Interviewer: The target is the ribosome assembly RNA-binding protein YhbY from Bacillota: MLNSKQRAALKSIASRMDAIFQIGKGGINENMCAAIADALEARELIKISVLDNSSEDVKEAARDMAAITDSEVVAVIGRKIILYKQAEKAENRRISLEI

The starting nanobody, numbered sequentially along its chain like the target, is: EVQLVESGGRLVRTGGSLRLSCAASGYTSSDYAYGWFRQAPGKEREVVAAILNRASLTWYADSVKGRFTISRDNAKNTVYLQMNSLKPEDTAVYYCARFGTRGGRFRRPESYDYWGQGTQVTVSS

Folding the sequences together gives this model.
């Protein structure tokens, strides 16, 4: 579990990132969660945008995606979700080594 | 008081099929996620499958993917685990658990607030 210092560091890094996933009218599905899991393994920290045309509750979506991808919600800021997971492969660990 | 009661565990031959049920009682809601765990003798309890309040959102351990299917019937407050192509390695006590509202990780037993008593599945060669 991330401590408050680690969360602050991750939020700072994420503030400069673009969202690489968008949740739209179709909501969340299994394929999207698999893609998110792969992105987390590669990057450890990602930003997801919940588009205005989505009926998803942003905080519930964040909780659910984190649980199914075995990741942690760093922050929910407006309609952006920031997820973190330390990479399982050592060669992919970059952000997790800095926090 | 929330209670989870598993049923359906029995002895079955390799290659066979079995369906486990987990009946939830007490305060229940369609908002809760559930997981199935298993524990073989001498091993740590491990997550097998999990299901969100959205029945189409499921997760499976690699060892059971393609063979096991988790599902839920919210009208009956029941979660199911359909187990096909069973192997001796699937022999274990299977536990149903309800994921906590504060969130966490499906793999972590600490993220679950309530546990069933377990049901024994034995797969013979």
């Amino acid at each position: 579990m991330l401590n408050s210092k680690q969360r602050a560091a991750l939020k700072s890094i994420a503030s400069r990132m673009d969202a690489i996933f968008q949740i739209g009218k179709g909501g969340i599905n299994e394929n999207m969660c698999a893609a998110i899991a792969d992105a987390l393994e590669a990057r450890e920290l990602i930003k997801i945008s919940v588009l205005d045309n989505s009926s998803e509750d942003v905080k519930e979506a964040a909780r659910d995606m984190a649980a199914i991808t075995d990741s942690e919600v760093v922050a929910v800021i407006g309609r952006k979700i920031i997820l973190y997971k330390q990479a399982e492969k050592a060669e992919n660990r970059r952000i997790s080594l800095e926090i | 008081e929330v209670q989870l009661v598993e049923s359906g565990g029995r002895l079955v031959r390799t290659g066979g099929s079995l369906r486990l049920s987990c009946a939830a009682s007490g305060y229940t809601s369609s908002d809760y996620a559930y997981g199935w765990f298993r524990q073989a003798p001498g091993k740590e309890r491990e997550v097998v499958a999990a299901i969100l309040n959205r029945a189409s959102l499921t997760w499976y351990a690699d060892s059971v993917k393609g063979r096991f299917t988790i599902s839920r019937d919210n009208a009956k407050n029941t979660v199911y685990l359909q187990m096909n192509s069973l192997k001796p390695e699937d022999t274990a006590v299977y536990y149903c658990a309800r994921f906590g509202t504060r969130g966490g990780r499906f793999r972590r037993p600490e993220s679950y607030d309530y546990w069933g008593q377990g049901t024994q599945v034995t797969v013979s060669s």

Designer: Every structure and outcome here is computed, with nothing measured in a lab.

Interviewer: Take the binder swaps N53S, T58M, R107K and S111Y. R107 rests against target D70, N53 and T58 graze target D64 and E30 respectively, and S111 has no steady contact. Say whether this raises predicted binding.

Designer: It doesn't; it lowers it. The mutant has no reliable placement on the target, so I can't single out a swap. The starting design remains the current lead.

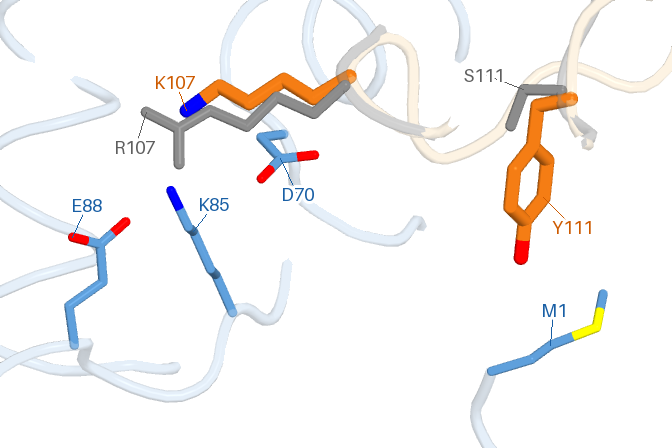
S111Y and R107K are overlaid on the earlier pose, with old side chains gray, new ones orange, and target M1, D70, K85 and E88 blue. In every panel, a dashed line is a polar contact in that particular model; a bond that most other predictions lack is treated as absent in the text.

Interviewer: G103 in CDR3 brushes target R63. Is the G103T mutant predicted to hold on as well as before?

Designer: Yes, about as well, so the swap isn't kept. The pose shifts, and threonine finds no lasting contact.

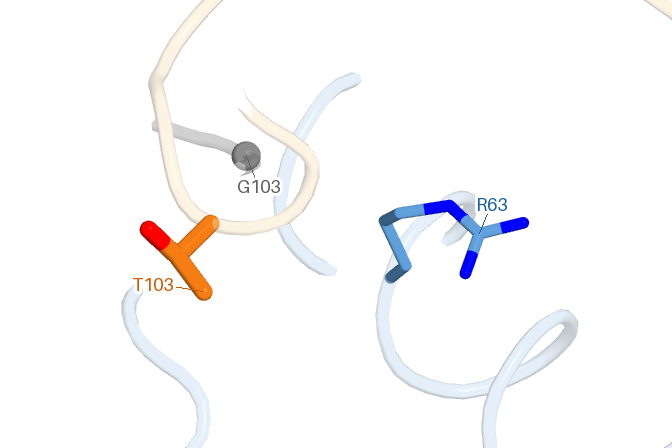
G103T is shown with target R63.

Interviewer: T58 in CDR2 grazes target E30. Does T58K strengthen or weaken the modelled complex?

Designer: Neither, and the current lead stays. The pose moves, and lysine only skims target E30 and I68, forming no salt bridge despite its charge.

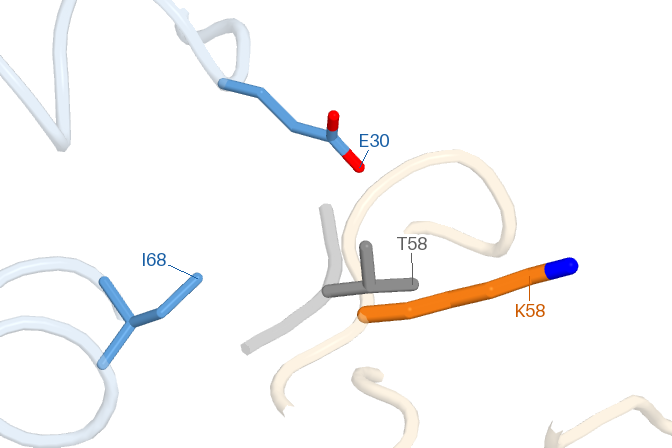
T58K is shown with target E30 and I68.

Interviewer: In A55P, G100S and G103N, only G103 starts with even a light contact, to target R63. Your verdict on predicted binding: help, hindrance or neither?

Designer: Neither, really, so none is kept. The new residues make no steady contact. Binder F106 gains a backbone hydrogen bond with target A67, while binder R107 nears the like charge of target K85, and those effects may cancel.

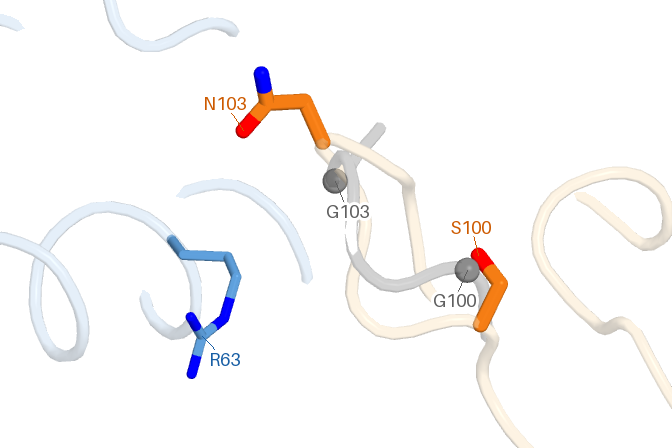
G103N and G100S are shown with target R63.

Interviewer: Consider L57V, F99V, R105E and F106W. L57 lies against target I28, N29 and I68, F99 against target A67, R105 against target D70, and F106 against target A67 and I68. In your opinion, is predicted binding poorer, comparable or stronger?

Designer: Poorer, with no dependable pose, so the mutant is dropped. Glutamate may repel target D70, and valine may lack leucine's reach, but neither swap is isolated.

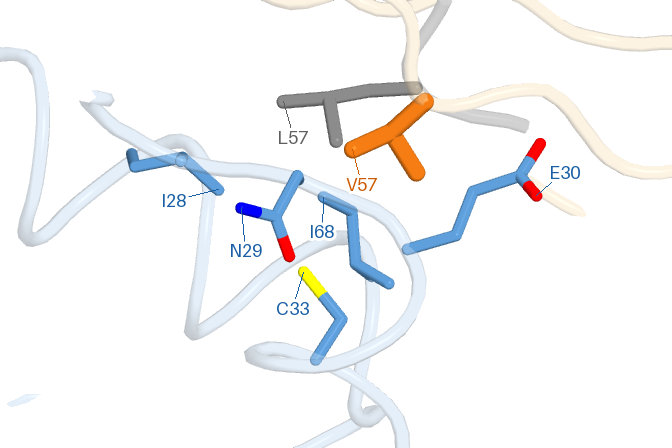
L57V is shown with target I28, N29, E30, C33 and I68.

Interviewer: Now L52F, R54N, S56Q and R107N. L52 sits against target D64 and I68, R54 forms salt bridges with target E56 and D64, S56 has no steady partner, and R107 meets target D70. I wonder whether this makes a weaker or stronger predicted binder.

Designer: A weaker one, so the current lead stands. The pose is uncertain, though removing positive charges beside an acidic surface is a plausible cost.

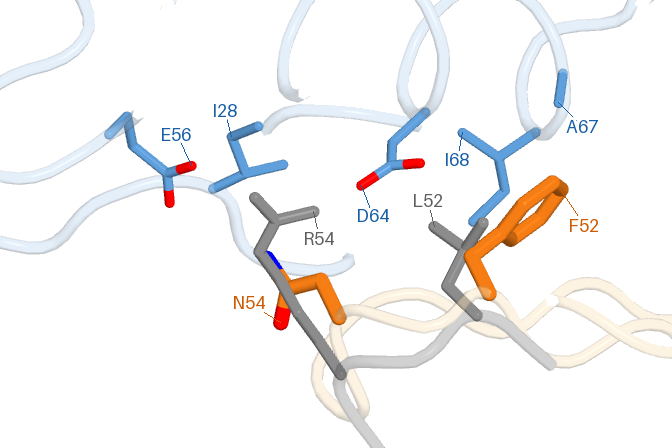
R54N and L52F are overlaid on the earlier pose with target I28, E56, D64, A67 and I68.

Interviewer: Take S56H, T101R, R105I and F106W. S56 has no stable contact, T101 brushes target R63, R105 meets target D70, and F106 covers target A67 and I68. Say whether these raise predicted binding.

Designer: They don't; they lower it and are discarded. No trustworthy pose emerges. Both mutants with F106W lose ground, perhaps because tryptophan is too bulky, but both also replace R105, among other swaps.

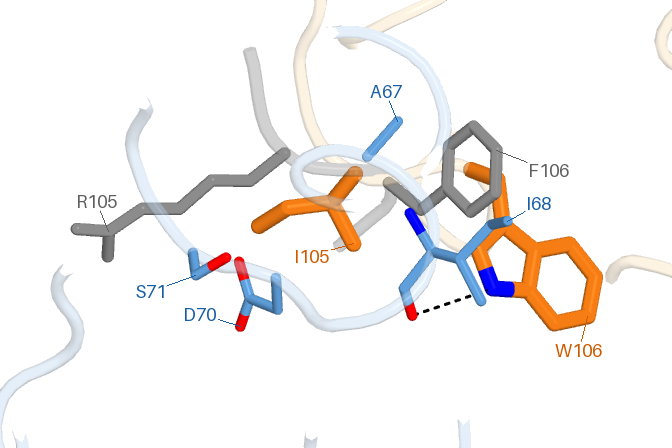
F106W and R105I are shown with target A67, I68, D70 and S71.

Interviewer: Consider A55R, G104A, F106V and R107A. A55 has no steady contact, G104 skims target A66, A67 and S71, F106 covers target A67 and I68, and R107 meets target D70. Is this mutant expected to hold on as well?

Designer: Yes, and far better, so it becomes the current lead. R55 lies against target I28 and forms salt bridges with target E56 and D64. V106 keeps phenylalanine's partners and adds a backbone hydrogen bond to target A67. A107 still meets target D70, and A104 touches only lightly.

Elsewhere, binder Y32 gains packing against target R63 and a hydrogen bond to target D64, and binder L57 reaches target E30. Binder R54 lets go of target E56, as binder F99 does of target A67. A long, positive side chain seems well suited to that acidic patch, although this mutant alone can't assign credit.

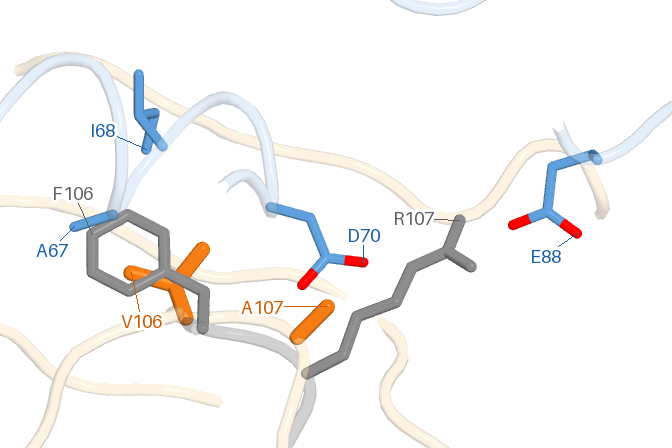
F106V and R107A are shown with target A67, I68, D70 and E88.

Interviewer: Now Y32E, R105Y, A107Q and R108K. Y32 in CDR1 contacts target R63, D64 and A67. R105 forms salt bridges with target D70 and E72, A107 rests on that D70, and R108 pairs with its charge. Do these swaps strengthen or weaken the modelled complex?

Designer: They weaken it and aren't kept. E32 loses steady contact, and K108 only grazes target D70, which Q107 still meets. Y105 retains packing and hydrogen-bonds to target E72, but can't form salt bridges. Losing those charge pairs and the ring at position 32 probably contributes.

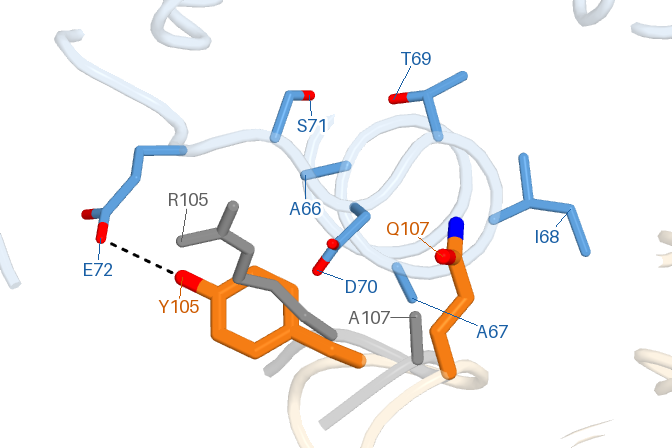
R105Y and A107Q are shown with target A66 through E72.

Interviewer: With Y34I, R102P, G103N and S111D, the only existing contact is G103 brushing target R63. Are they a predicted help, a hindrance or neither?

Designer: A hindrance, so the current lead stays. No new residue engages the target steadily. Binder F99 regains target A67, but binder Y32 loses its packing with target R63 and hydrogen bond to target D64, suggesting an indirect cost.

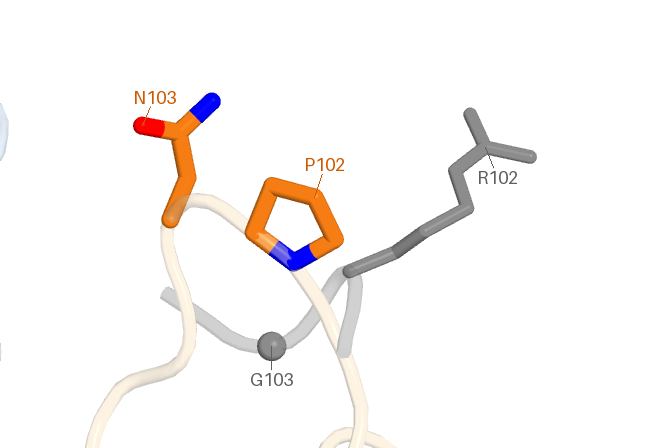
R102P and G103N are shown with no target residue close enough to draw.

Interviewer: Take Y34I alone, at a position with no steady target contact. In your opinion, is predicted binding poorer, comparable or stronger?

Designer: Poorer, so Y34 stays. Isoleucine makes no steady contact either, yet the same Y32 interactions disappear, and binder A107 leaves target D70. Y34 may support the binding loops, and its loss could account for the previous result.

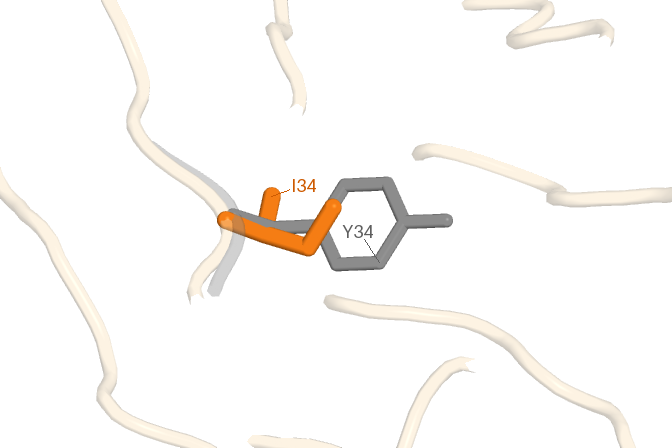
Y34I is shown with no target residue close enough to draw.

Interviewer: R55 lies against target I28 and pairs with target E56 and D64. I wonder whether R55P makes a weaker or stronger predicted binder.

Designer: A weaker one, so R55 stays. Proline has no lasting contact, binder R54 switches from target E60 to E56, and binder Y32 loses those interactions again. Proline was tolerated in the earlier mutant where it replaced alanine, so the likely cost is losing arginine.

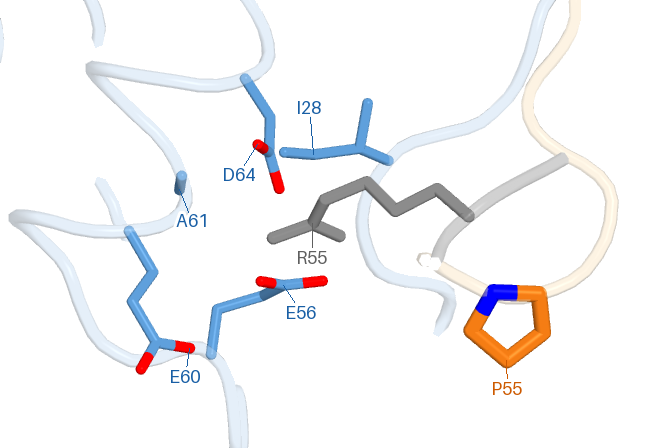
R55P is shown with target I28, E56, E60, A61 and D64.

Interviewer: Consider R55Q, S56T, A104L and R108E. R55 has those same salt bridges, S56 grazes target E30, A104 skims target A66 and A67, and R108 pairs with target D70. Say whether this raises predicted binding.

Designer: It doesn't; it lowers it sharply, and the mutant is dropped. With no reliable pose, I can only infer that glutamine gives up charge pairing, glutamate repels target D70, and leucine may crowd the helix.

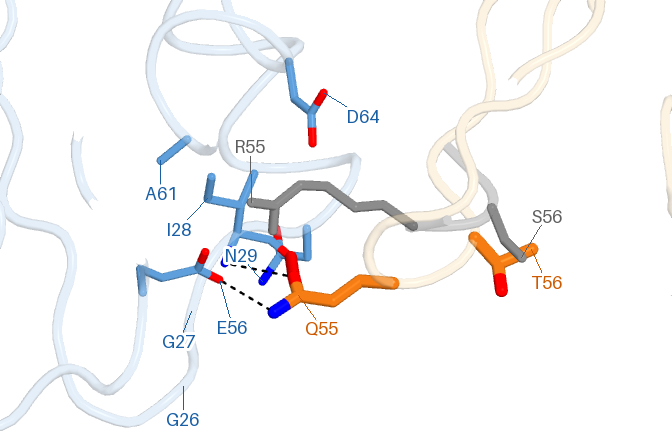
R55Q and S56T are shown with target residues including I28, N29, E56 and D64.

Interviewer: Now N53I, S56G and G103N. N53 has no steady contact at this point, S56 brushes target E30, and G103 brushes target R63. Is this mutant predicted to hold on as well?

Designer: Yes, and even better, making it the current lead. The contacts are essentially unchanged and don't explain the gain.

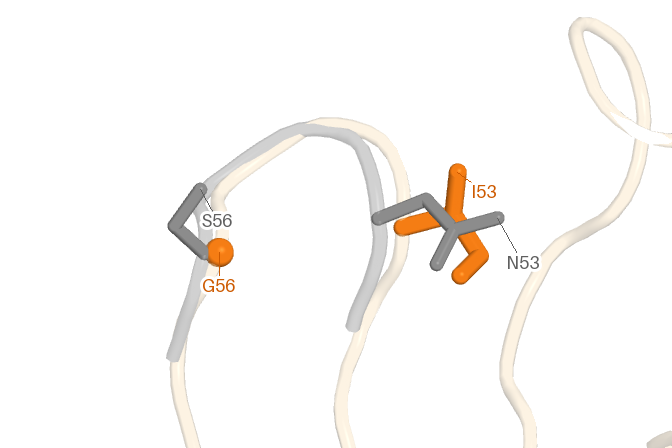
S56G and N53I are shown with no target residue close enough to draw.

Interviewer: Take L52E, L57Y, R105F and A107H. L52 meets target D64 and I68, and L57 meets target N29, E30, C33 and I68. R105 pairs with target D70 and E72, and A107 touches that D70. Do these strengthen or weaken the modelled complex?

Designer: They weaken it greatly, so none is carried forward. There is no dependable pose. Placing glutamate beside target D64, enlarging position 57 and removing R105's charge could each contribute.

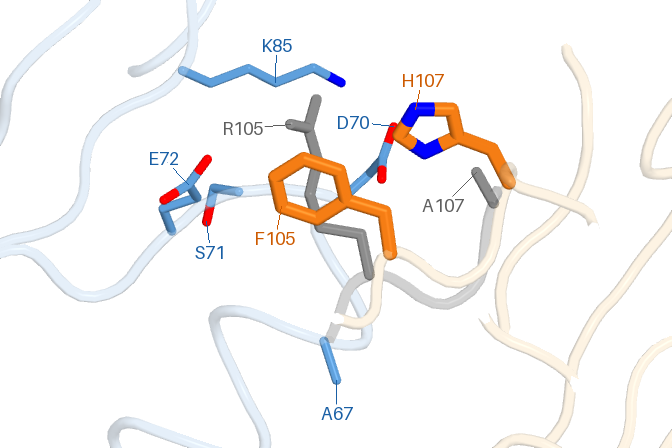
R105F and A107H are overlaid on the earlier pose with target A67, D70, S71, E72 and K85.

Interviewer: A33 in CDR1 has no steady target contact. Your verdict on A33G for predicted binding: help, hindrance or neither?

Designer: A help, and it joins the current lead. Glycine makes no steady contact either. Binder R54 loses its salt bridge to target D64, and binder R105 loses a hydrogen bond to target D70's backbone and its packing against target S71. Those losses don't explain the gain, though glycine may let the loop settle differently.

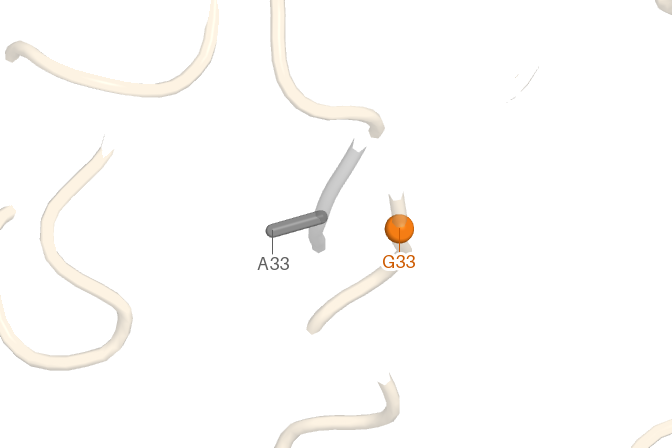
A33G is shown with no target residue close enough to draw.

Interviewer: Consider Y32S, R54N, R102I and R105W. Y32 engages target R63 and D64, R54 pairs with target E60, and R102 grazes target R63. R105 pairs with target D70 and hydrogen-bonds to target S71's backbone. In your opinion, is predicted binding poorer, comparable or stronger?

Designer: Far poorer, so the current lead stands. S32 and I102 have no steady contact, and N54 only skims target D64. W105 keeps the packing and hydrogen bond without the salt bridge. The combined loss of tyrosine and charge pairs is the likely cause.

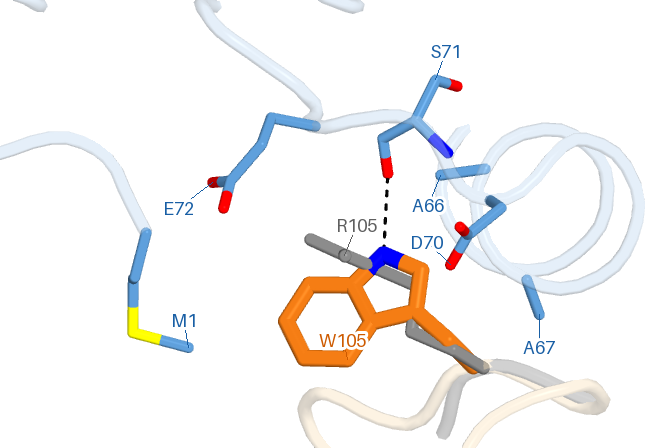
R105W is shown with target M1, A66, A67, D70, S71 and E72.

Interviewer: Which design is best overall?

Designer: The one carrying A33G, N53I, A55R, S56G, G103N, G104A, F106V and R107A, predicted to bind far better than the start, with a confidently modelled interface: EVQLVESGGRLVRTGGSLRLSCAASGYTSSDYGYGWFRQAPGKEREVVAAILIRRGLTWYADSVKGRFTISRDNAKNTVYLQMNSLKPEDTAVYYCARFGTRNARVARPESYDYWGQGTQVTVSS

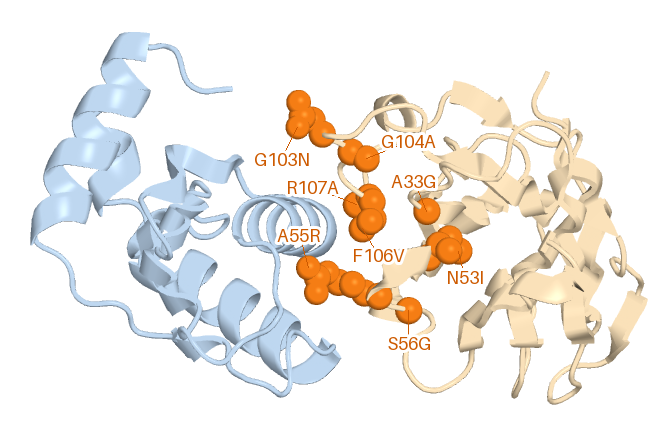
The final complex shows the target in pale blue and the binder in pale orange, with side chains that differ from the start as orange spheres.

Interviewer: What does this target want from a binder?

Designer: The predictions favor arginines facing its acidic residues: R55 at target E56 and D64, R54 at target E60, and R105 and R108 at target D70. Of these, only R55 is tested by a single swap.

They also favor hydrophobic L52, L57, W59 and V106 around target I68. Hydrogen bonds run from aromatic Y32 to target D64, from T58 to target E30, and from V106's backbone to that of target A67. Behind the interface, glycine at 33 and tyrosine at 34 are preferred.

They disfavor removing those arginines, putting acidic side chains near the target's own, and adding bulk at binder positions 52, 57 or 106, though most of that evidence comes from combined swaps.